Student: The target is bacterial glycinamide ribonucleotide synthetase: MKFKDNYCVGVVMASGGYPGRYEKGLPVEGLMKAQTEGRLVFHAGTETKDGKVVTSGGRVLTVCALADNLQDAIASAYEGVEKISFDNAHFRKDIAARASRRKFKLSRQV

The starting nanobody is: QVQLVESGGGLVQPGGSLRLSCAASGITFVPLFDGWYRQAPGKQRELVARSRHDGRLKYADSVKGRFTISRDNDKSTVYLQMNSLKPEDTAVYYCNIRLVNLRSLQVSDSWGQGTQVTVSS

Predicted starting complex, target first:
Amino acid sequence: MKFKDNYCVGVVMASGGYPGRYEKGLPVEGLMKAQTEGRLVFHAGTETKDGKVVTSGGRVLTVCALADNLQDAIASAYEGVEKISFDNAHFRKDIAARASRRKFKLSRQV
Amino acid sequence: QVQLVESGGGLVQPGGSLRLSCAASGITFVPLFDGWYRQAPGKQRELVARSRHDGRLKYADSVKGRFTISRDNDKSTVYLQMNSLKPEDTAVYYCNIRLVNLRSLQVSDSWGQGTQVTVSS
């Protein structure tokens, strides 16, 4: 039995032009594809319109990824960002990260 | 500052081969990603092949089995071997390196100027 560090990394996707002027109501695609392989998407400036997710703010969403080292978590987060698209999408170069330690074997347990 | 210079492009007949090189200078870190993108006239730039820092590779579906990305860390050079070329592969090919500073948590992208690949009979 081994302990494994988990890193949670977040990368923010924003509307092009933010914090200046930017368009709203732009369709967001790829959310389900991005939420695979230990990634989650946290919405901020989105809303549902006619059954579709559209942008509604400057900070649109955050792609979070878990991995057992920092570099892998960062890479996975950007792989998730790559799967998400909306017109004039912009991602922030400053990354949020935190570490936690899990005491059980990894992918089979919560 | 990181500078990337692509070479090896050119005109080739369908079914032919080319090897692209991307020489990088100014790198002091192992890249998070390095790889090749291409842009055909009137189209958006698309991923062709990418290597992750841990050795994982990703290929566009349209090039799987025909293209091979590789890296020589001692020469700071990324290669793209392109076999069985098709007219649809005609594009400007760009090298890209994404770096991360693990202390500052800052990411940067560097792009080459591009090299033309034309596949025509």

Tutor: All the structures and binding outcomes here are computed predictions, not measurements.

Student: Numbering each chain sequentially, what about the nanobody edits Pro31→Val and Gln106→Ile? Pro31 grazes target Gln71, and Gln106 rests against target Asp94.

Tutor: The pair is predicted to impair binding greatly. No reliable pose emerges, and neither edit can be singled out. The starting design remains our template, the best so far.

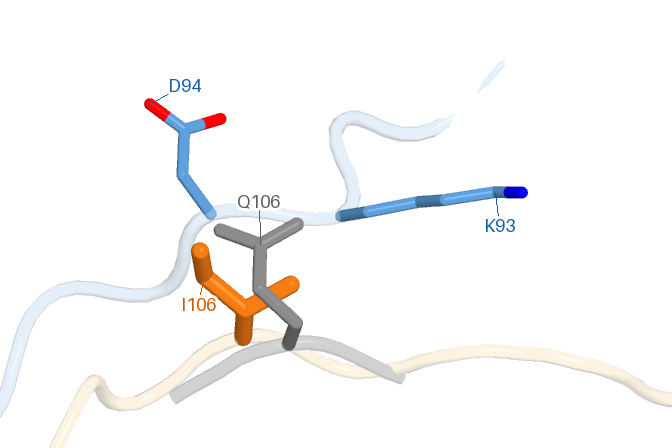
Gln106→Ile near target Lys93 and Asp94, with the old side chain gray, the new one orange and target residues blue. These views use one predicted model apiece and draw its polar contacts as dashes; the text goes by what most predictions agree on, which may be fewer bonds.

Student: And Val107→Asp with Asp109→Trp? Val107 packs against target Tyr78 and Ile95, with a backbone hydrogen bond to Lys93. Asp109 forms a salt bridge with that lysine.

Tutor: This mutant is predicted to bind far more weakly, with no dependable pose. Putting charge on a hydrophobic patch and removing a salt bridge could both contribute.

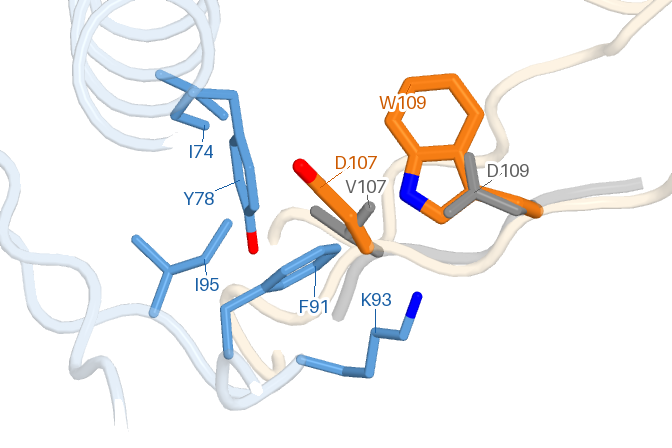
Val107→Asp and Asp109→Trp laid onto the template's pose, near target Tyr78, Lys93 and Ile95.

Student: What about Val107→Met instead, with Val30→Asn? Val30 only brushes target Gln71.

Tutor: They are predicted to improve binding, and this becomes the template. Met107 keeps the backbone bond and packs against target Tyr78, Phe91 and Lys93, while Asn30 still just brushes Gln71. Binder Arg98 and Val100 gain target Phe91 and Ile95, respectively, though His53 loses its packing against target Asp72. Methionine's longer, flexible chain may suit the aromatic patch, but Asn30 could share the credit.

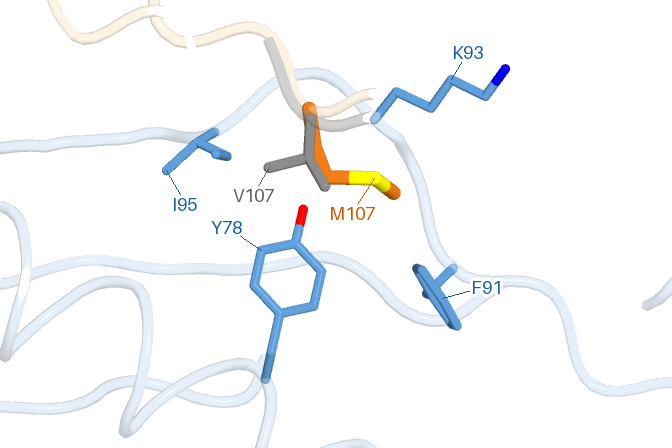
Val107→Met among target Tyr78, Phe91, Lys93 and Ile95.

Student: Arg52→Thr and Arg98→Lys? Arg52 bridges to target Asp72 and Glu79 and lies against Ala75 and Glu79. Arg98 leans on target Phe91.

Tutor: Predicted binding is much weaker, and the pose is uncertain. Short, neutral threonine cannot replace those salt bridges, a plausible cause, though Lys98 may matter too.

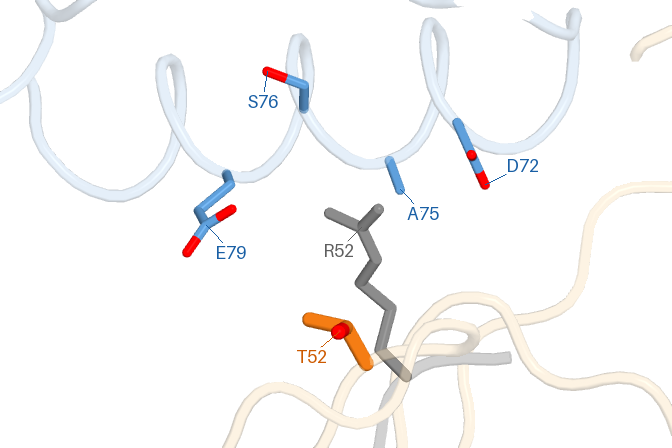
Arg52→Thr beside target Asp72, Ala75 and Glu79.

Student: Arg50→Lys and His53→Lys? Arg50 pairs with target Glu79 and Glu82. His53 packs against target Gln71 and hydrogen-bonds to Asp72.

Tutor: These are predicted to impair binding severely, leaving no trustworthy pose. Both lysines are positive, so charge alone seems insufficient on this acidic helix. Shape probably counts as well.

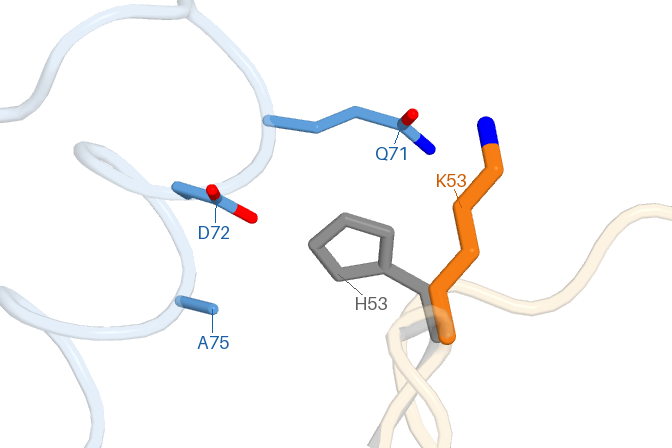
His53→Lys laid onto the template's pose, near target Gln71, Asp72 and Ala75.

Student: How about Asn30→Ser and Arg98→Ser, given their light touch on target Gln71 and packing against Phe91, respectively?

Tutor: The mutant is predicted to bind more weakly. Ser30 still grazes Gln71, but Ser98 makes no lasting contact. Binder Leu32, Arg50 and Val100 also lose target Ile74, Glu79 and Ile95, respectively. Arginine's long chain may help support the surrounding interface, though the edits aren't separated.

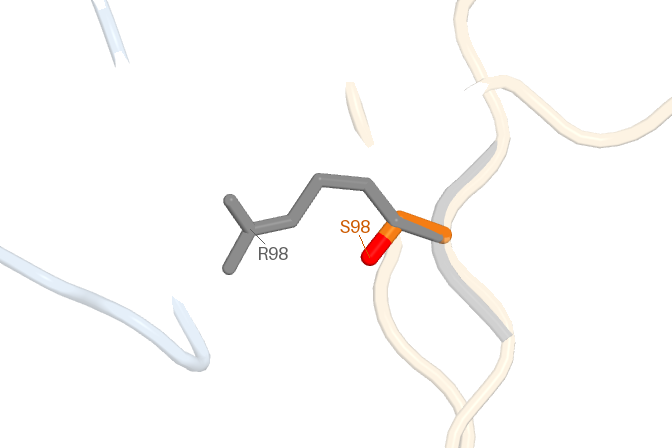
Arg98→Ser with the template laid onto the new pose, and no target residue close enough to draw.

Student: Asp109→Glu alone? In this template, Asp109 merely skims target Phe91.

Tutor: It is predicted to improve binding, so we carry it forward. Glu109 lightly touches target Lys93, while binder Arg98 loses its packing against Phe91. The longer acid may bring its charge nearer the lysine, but such faint contact explains little.

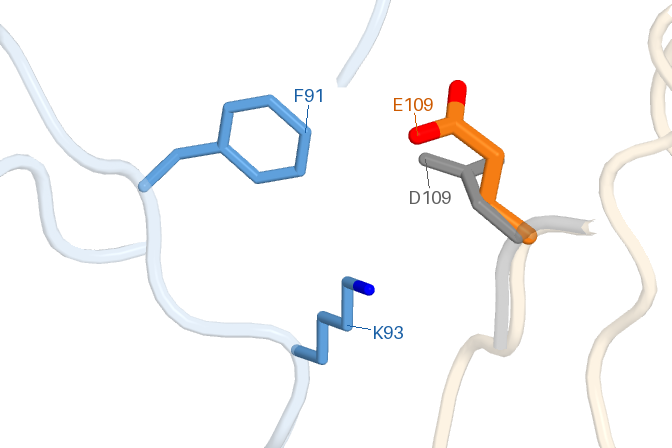
Asp109→Glu near target Phe91 and Lys93.

Student: Phe33→Arg? The ring lies against target Ala75 and Glu79.

Tutor: That is predicted to weaken binding drastically, with no convincing pose. Despite the nearby glutamate, this spot apparently favors a broad nonpolar surface over another positive charge.

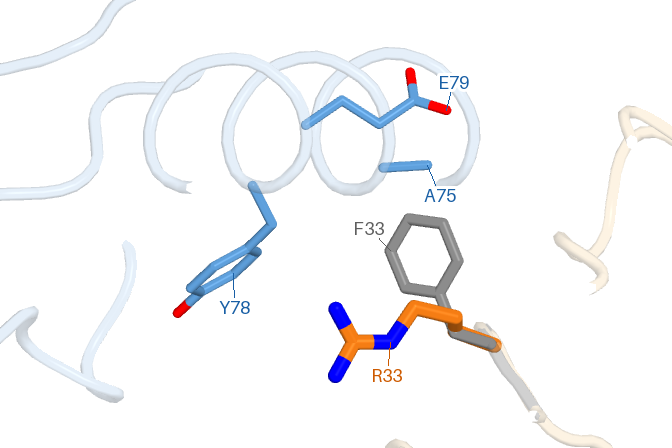
Phe33→Arg laid onto the template's pose, near target Ala75, Tyr78 and Glu79.

Student: Arg98→Asp with Met107→Val? Arg98 now grazes target Tyr78 and Phe91. Met107 packs against both and Lys93, whose backbone it bonds to.

Tutor: A large loss of binding is predicted, and the pose is unresolved. Valine supported a pose in the starting design, so I suspect the charge reversal at 98, perhaps compounded by reduced packing at 107.

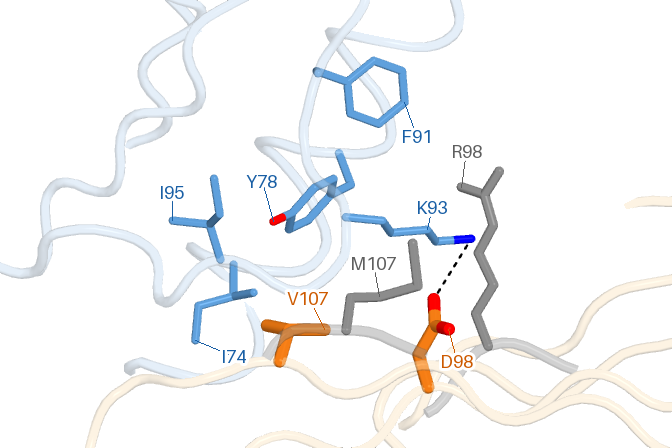
Met107→Val and Arg98→Asp near target Tyr78, Phe91 and Lys93.

Student: Arg50→Tyr and Leu105→Tyr? Arg50 bridges to target Glu79 and Glu82. Leu105 sits against target Ile95 and Ala97, bonding backbone to backbone with Ile95.

Tutor: This mutant is predicted to bind much more weakly and has no credible pose. Tyr50 cannot form salt bridges, and Tyr105 might crowd the backbone pairing. Either could be responsible.

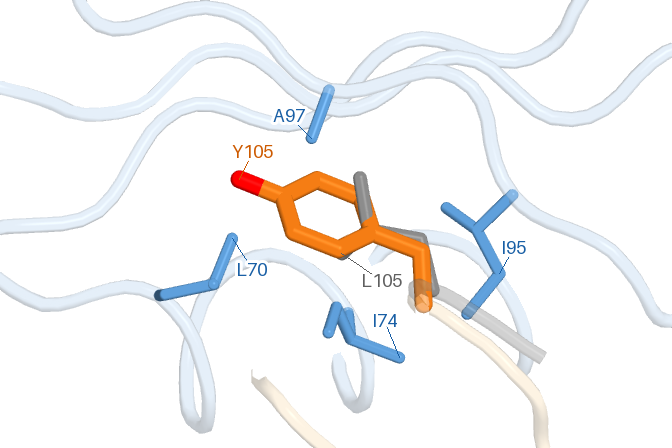
Leu105→Tyr near target Leu70, Ile74, Ile95 and Ala97.

Student: What does Phe33→Leu do at the ring's contact with target Ala75 and Glu79?

Tutor: It is predicted to impair binding greatly. Leu33 only skims target Ala75, Tyr78 and Glu79. Binder Tyr37 gains a hydrogen bond to target Glu82 and Arg50 packs against Glu79, but binder Leu105 loses its packing with target Ile95. Taken with the arginine result, this suggests the ring's size and flatness matter beyond hydrophobicity.

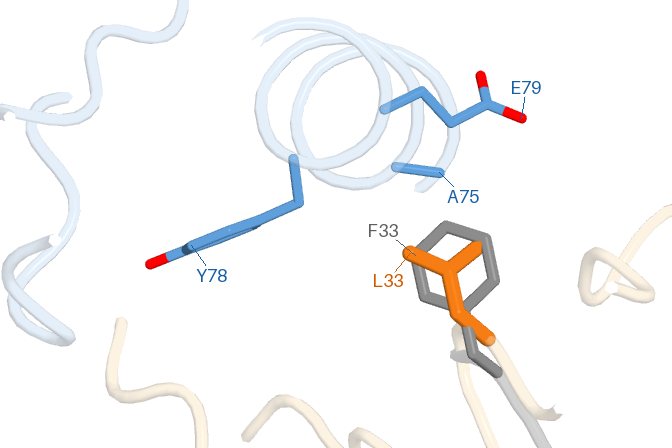
Phe33→Leu beside target Ala75, Tyr78 and Glu79.

Student: Pro31→Val with Asp34→Met? Neither has a steady target contact in this template.

Tutor: The mutant is predicted to bind more tightly and becomes the template. Val31 makes a backbone hydrogen bond to target Gln71, and binder Asn30 now packs against that glutamine as Leu32 lets go. Replacing proline frees a backbone NH and may let the loop resettle. Met34 has no lasting contact but could contribute indirectly.

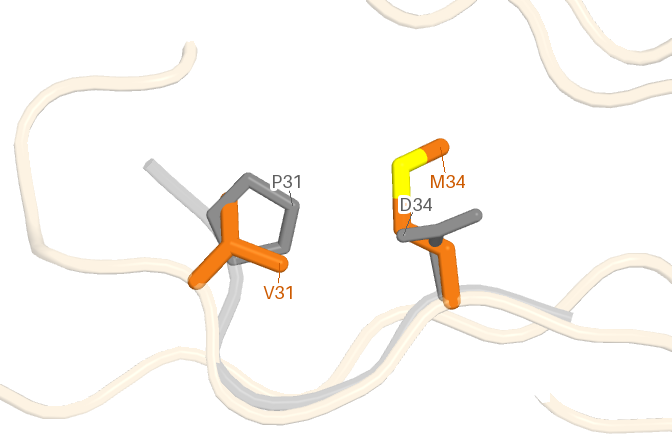
Pro31→Val and Asp34→Met, with no target residue close enough to draw.

Student: Ser104→Arg and Gln106→Ile? Ser104 has no regular partner, and Gln106 rests against target Asp94.

Tutor: Predicted binding is essentially unchanged, so the template stays. Arg104 finds no partner either, and Ile106 grazes target Lys93 and Ile95. The Asp94 contact seems dispensable here. Both edits from the first mutant have now been tolerated in other settings, so that loss may reflect their combination or the starting sequence.

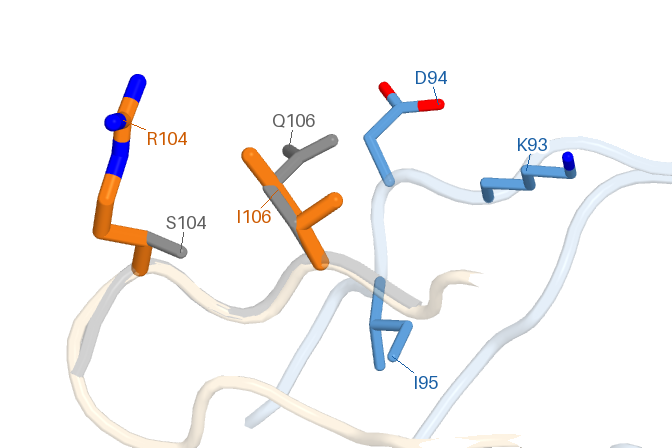
Gln106→Ile and Ser104→Arg near target Lys93, Asp94 and Ile95.

Student: His53→Thr and Met107→Asp? His53 holds target Gln71 and Asp72, while Met107 covers target Tyr78, Phe91 and Lys93.

Tutor: They are predicted to impair binding sharply. The nanobody takes a different pose, with Thr53 against target Leu40 and Asp107 against target Cys8. Both mutants carrying Asp107 fare poorly, consistent with a need for nonpolar packing, though each has a second edit.

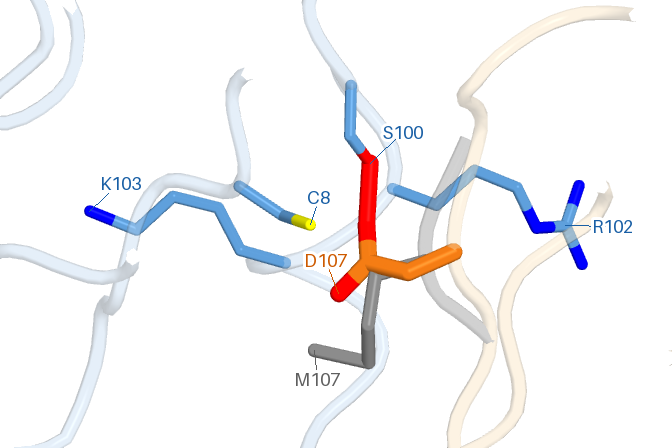
Met107→Asp with the template laid onto the new pose, near target Cys8, Arg102 and Lys103.

Student: Arg50→Lys with Lys58→Arg? Arg50 pairs with target Glu79 and Glu82, and Lys58 sits near the like charge of target Lys83.

Tutor: The mutant is predicted to bind about as well, and we keep the template. Lys50 bridges only to Glu82, which Arg58 also reaches while staying near Lys83. The new bridge may offset the lost one. That makes Lys53 the likelier culprit in the earlier double-lysine mutant, without proving it.

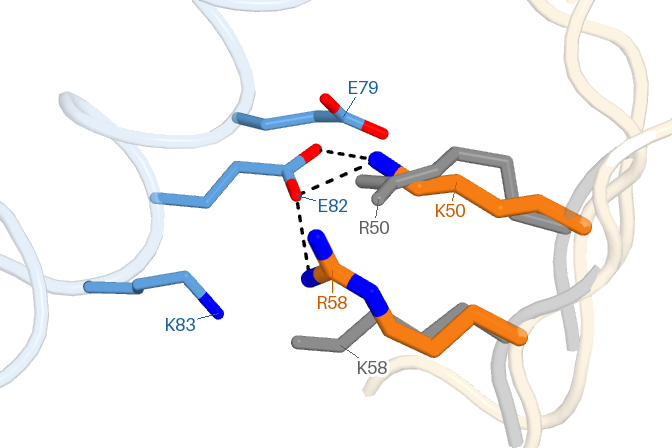
Lys58→Arg and Arg50→Lys facing target Glu79, Glu82 and Lys83.

Student: Leu32→Phe and Val100→Ile? Both original residues pack against target Ile74, and Leu32 also meets Ala75.

Tutor: Binding is predicted to be far weaker, with no settled pose. Enlarging two side chains around the same isoleucine may overfill the space.

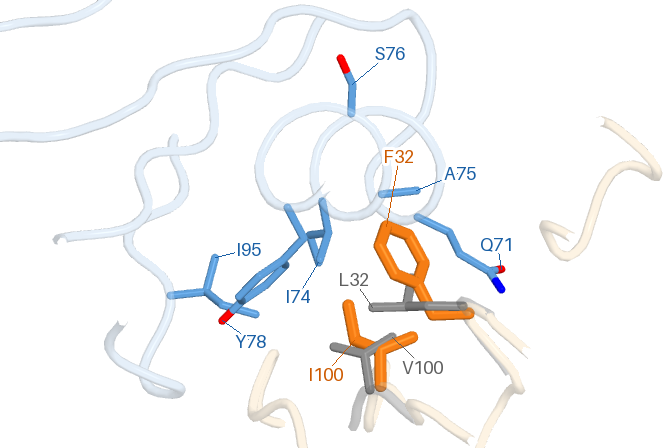
Leu32→Phe and Val100→Ile laid onto the template's pose, near target Ile74, Ala75 and Tyr78.

Student: Phe29→Asp? Phe29 makes no consistent contact with the target.

Tutor: It is predicted to impair binding. Asp29 makes none either, so contacts don't explain the loss. The phenylalanine may help support the CDR1 loop.

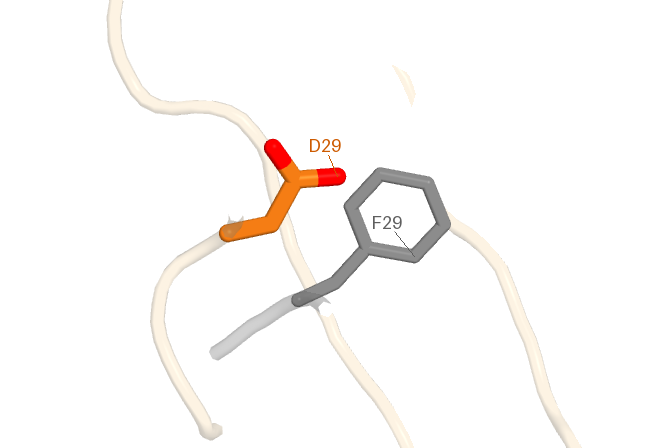
Phe29→Asp, with no target residue close enough to draw.

Student: Arg52→Trp and Lys58→Val? Arg52 bridges to target Asp72 and Glu79 and touches Ala75. Lys58 lies near target Lys83.

Tutor: This mutant is predicted to bind far more weakly. Trp52 packs against Ala75 and Glu79 without salt bridges, and Val58 has no steady contact. Binder Arg56 picks up Glu79, but Phe33 loses both Ala75 and Glu79. Tryptophan may displace that ring as well as removing charge, although Val58's share is unknown.

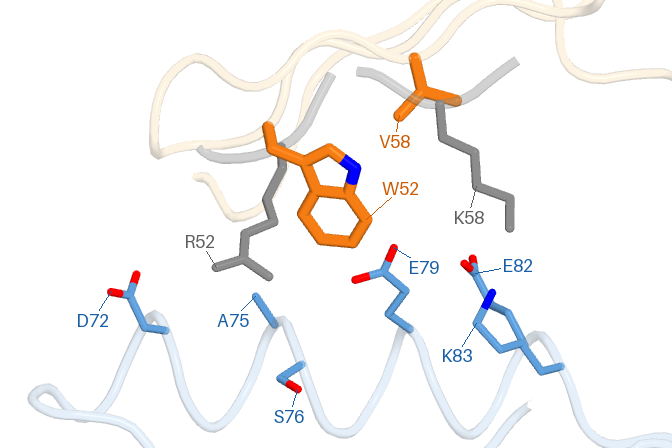
Arg52→Trp and Lys58→Val along target Asp72, Ala75, Glu79, Glu82 and Lys83.

Student: Which design comes out best overall?

Tutor: The template carrying Val30→Asn, Pro31→Val, Asp34→Met, Val107→Met and Asp109→Glu. It is predicted to bind far more tightly than the start, with a confidently modelled interface.

Its sequence is: QVQLVESGGGLVQPGGSLRLSCAASGITFNVLFMGWYRQAPGKQRELVARSRHDGRLKYADSVKGRFTISRDNDKSTVYLQMNSLKPEDTAVYYCNIRLVNLRSLQMSESWGQGTQVTVSS

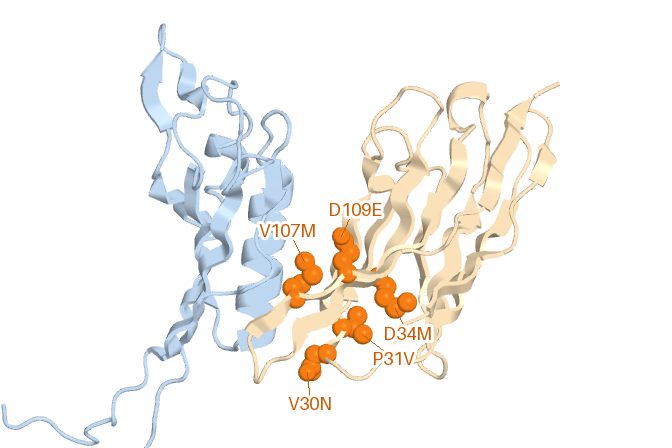
The whole final complex, with the target pale blue, the binder pale orange and side chains that differ from the start as orange spheres.

Student: So what does this target want from a binder?

Tutor: Along the target's helix, the predictions favor positive side chains at binder positions 50 and 52, facing Asp72, Glu79 and Glu82. They favor Phe33's ring over target Ala75, and His53 and the Val31 backbone hydrogen-bonding to target Asp72 and Gln71, respectively.

On the neighboring hydrophobic patch, they favor moderately sized binder Leu32, Val100 and Leu105 around target Ile74 and Ile95, and flexible Met107 against target Tyr78 and Phe91. Binder residues 105 and 107 also pair their backbones with target Ile95 and Lys93. Arg98 and Glu109 are favored nearby, while 104 and 106 seem tolerant.

The predictions argue against replacing Phe33 or putting an acid at 29. Less certainly, since those edits come in pairs, they disfavor losing Arg52 or His53, placing acids at 98 or 107, and adding bulk around target Ile74.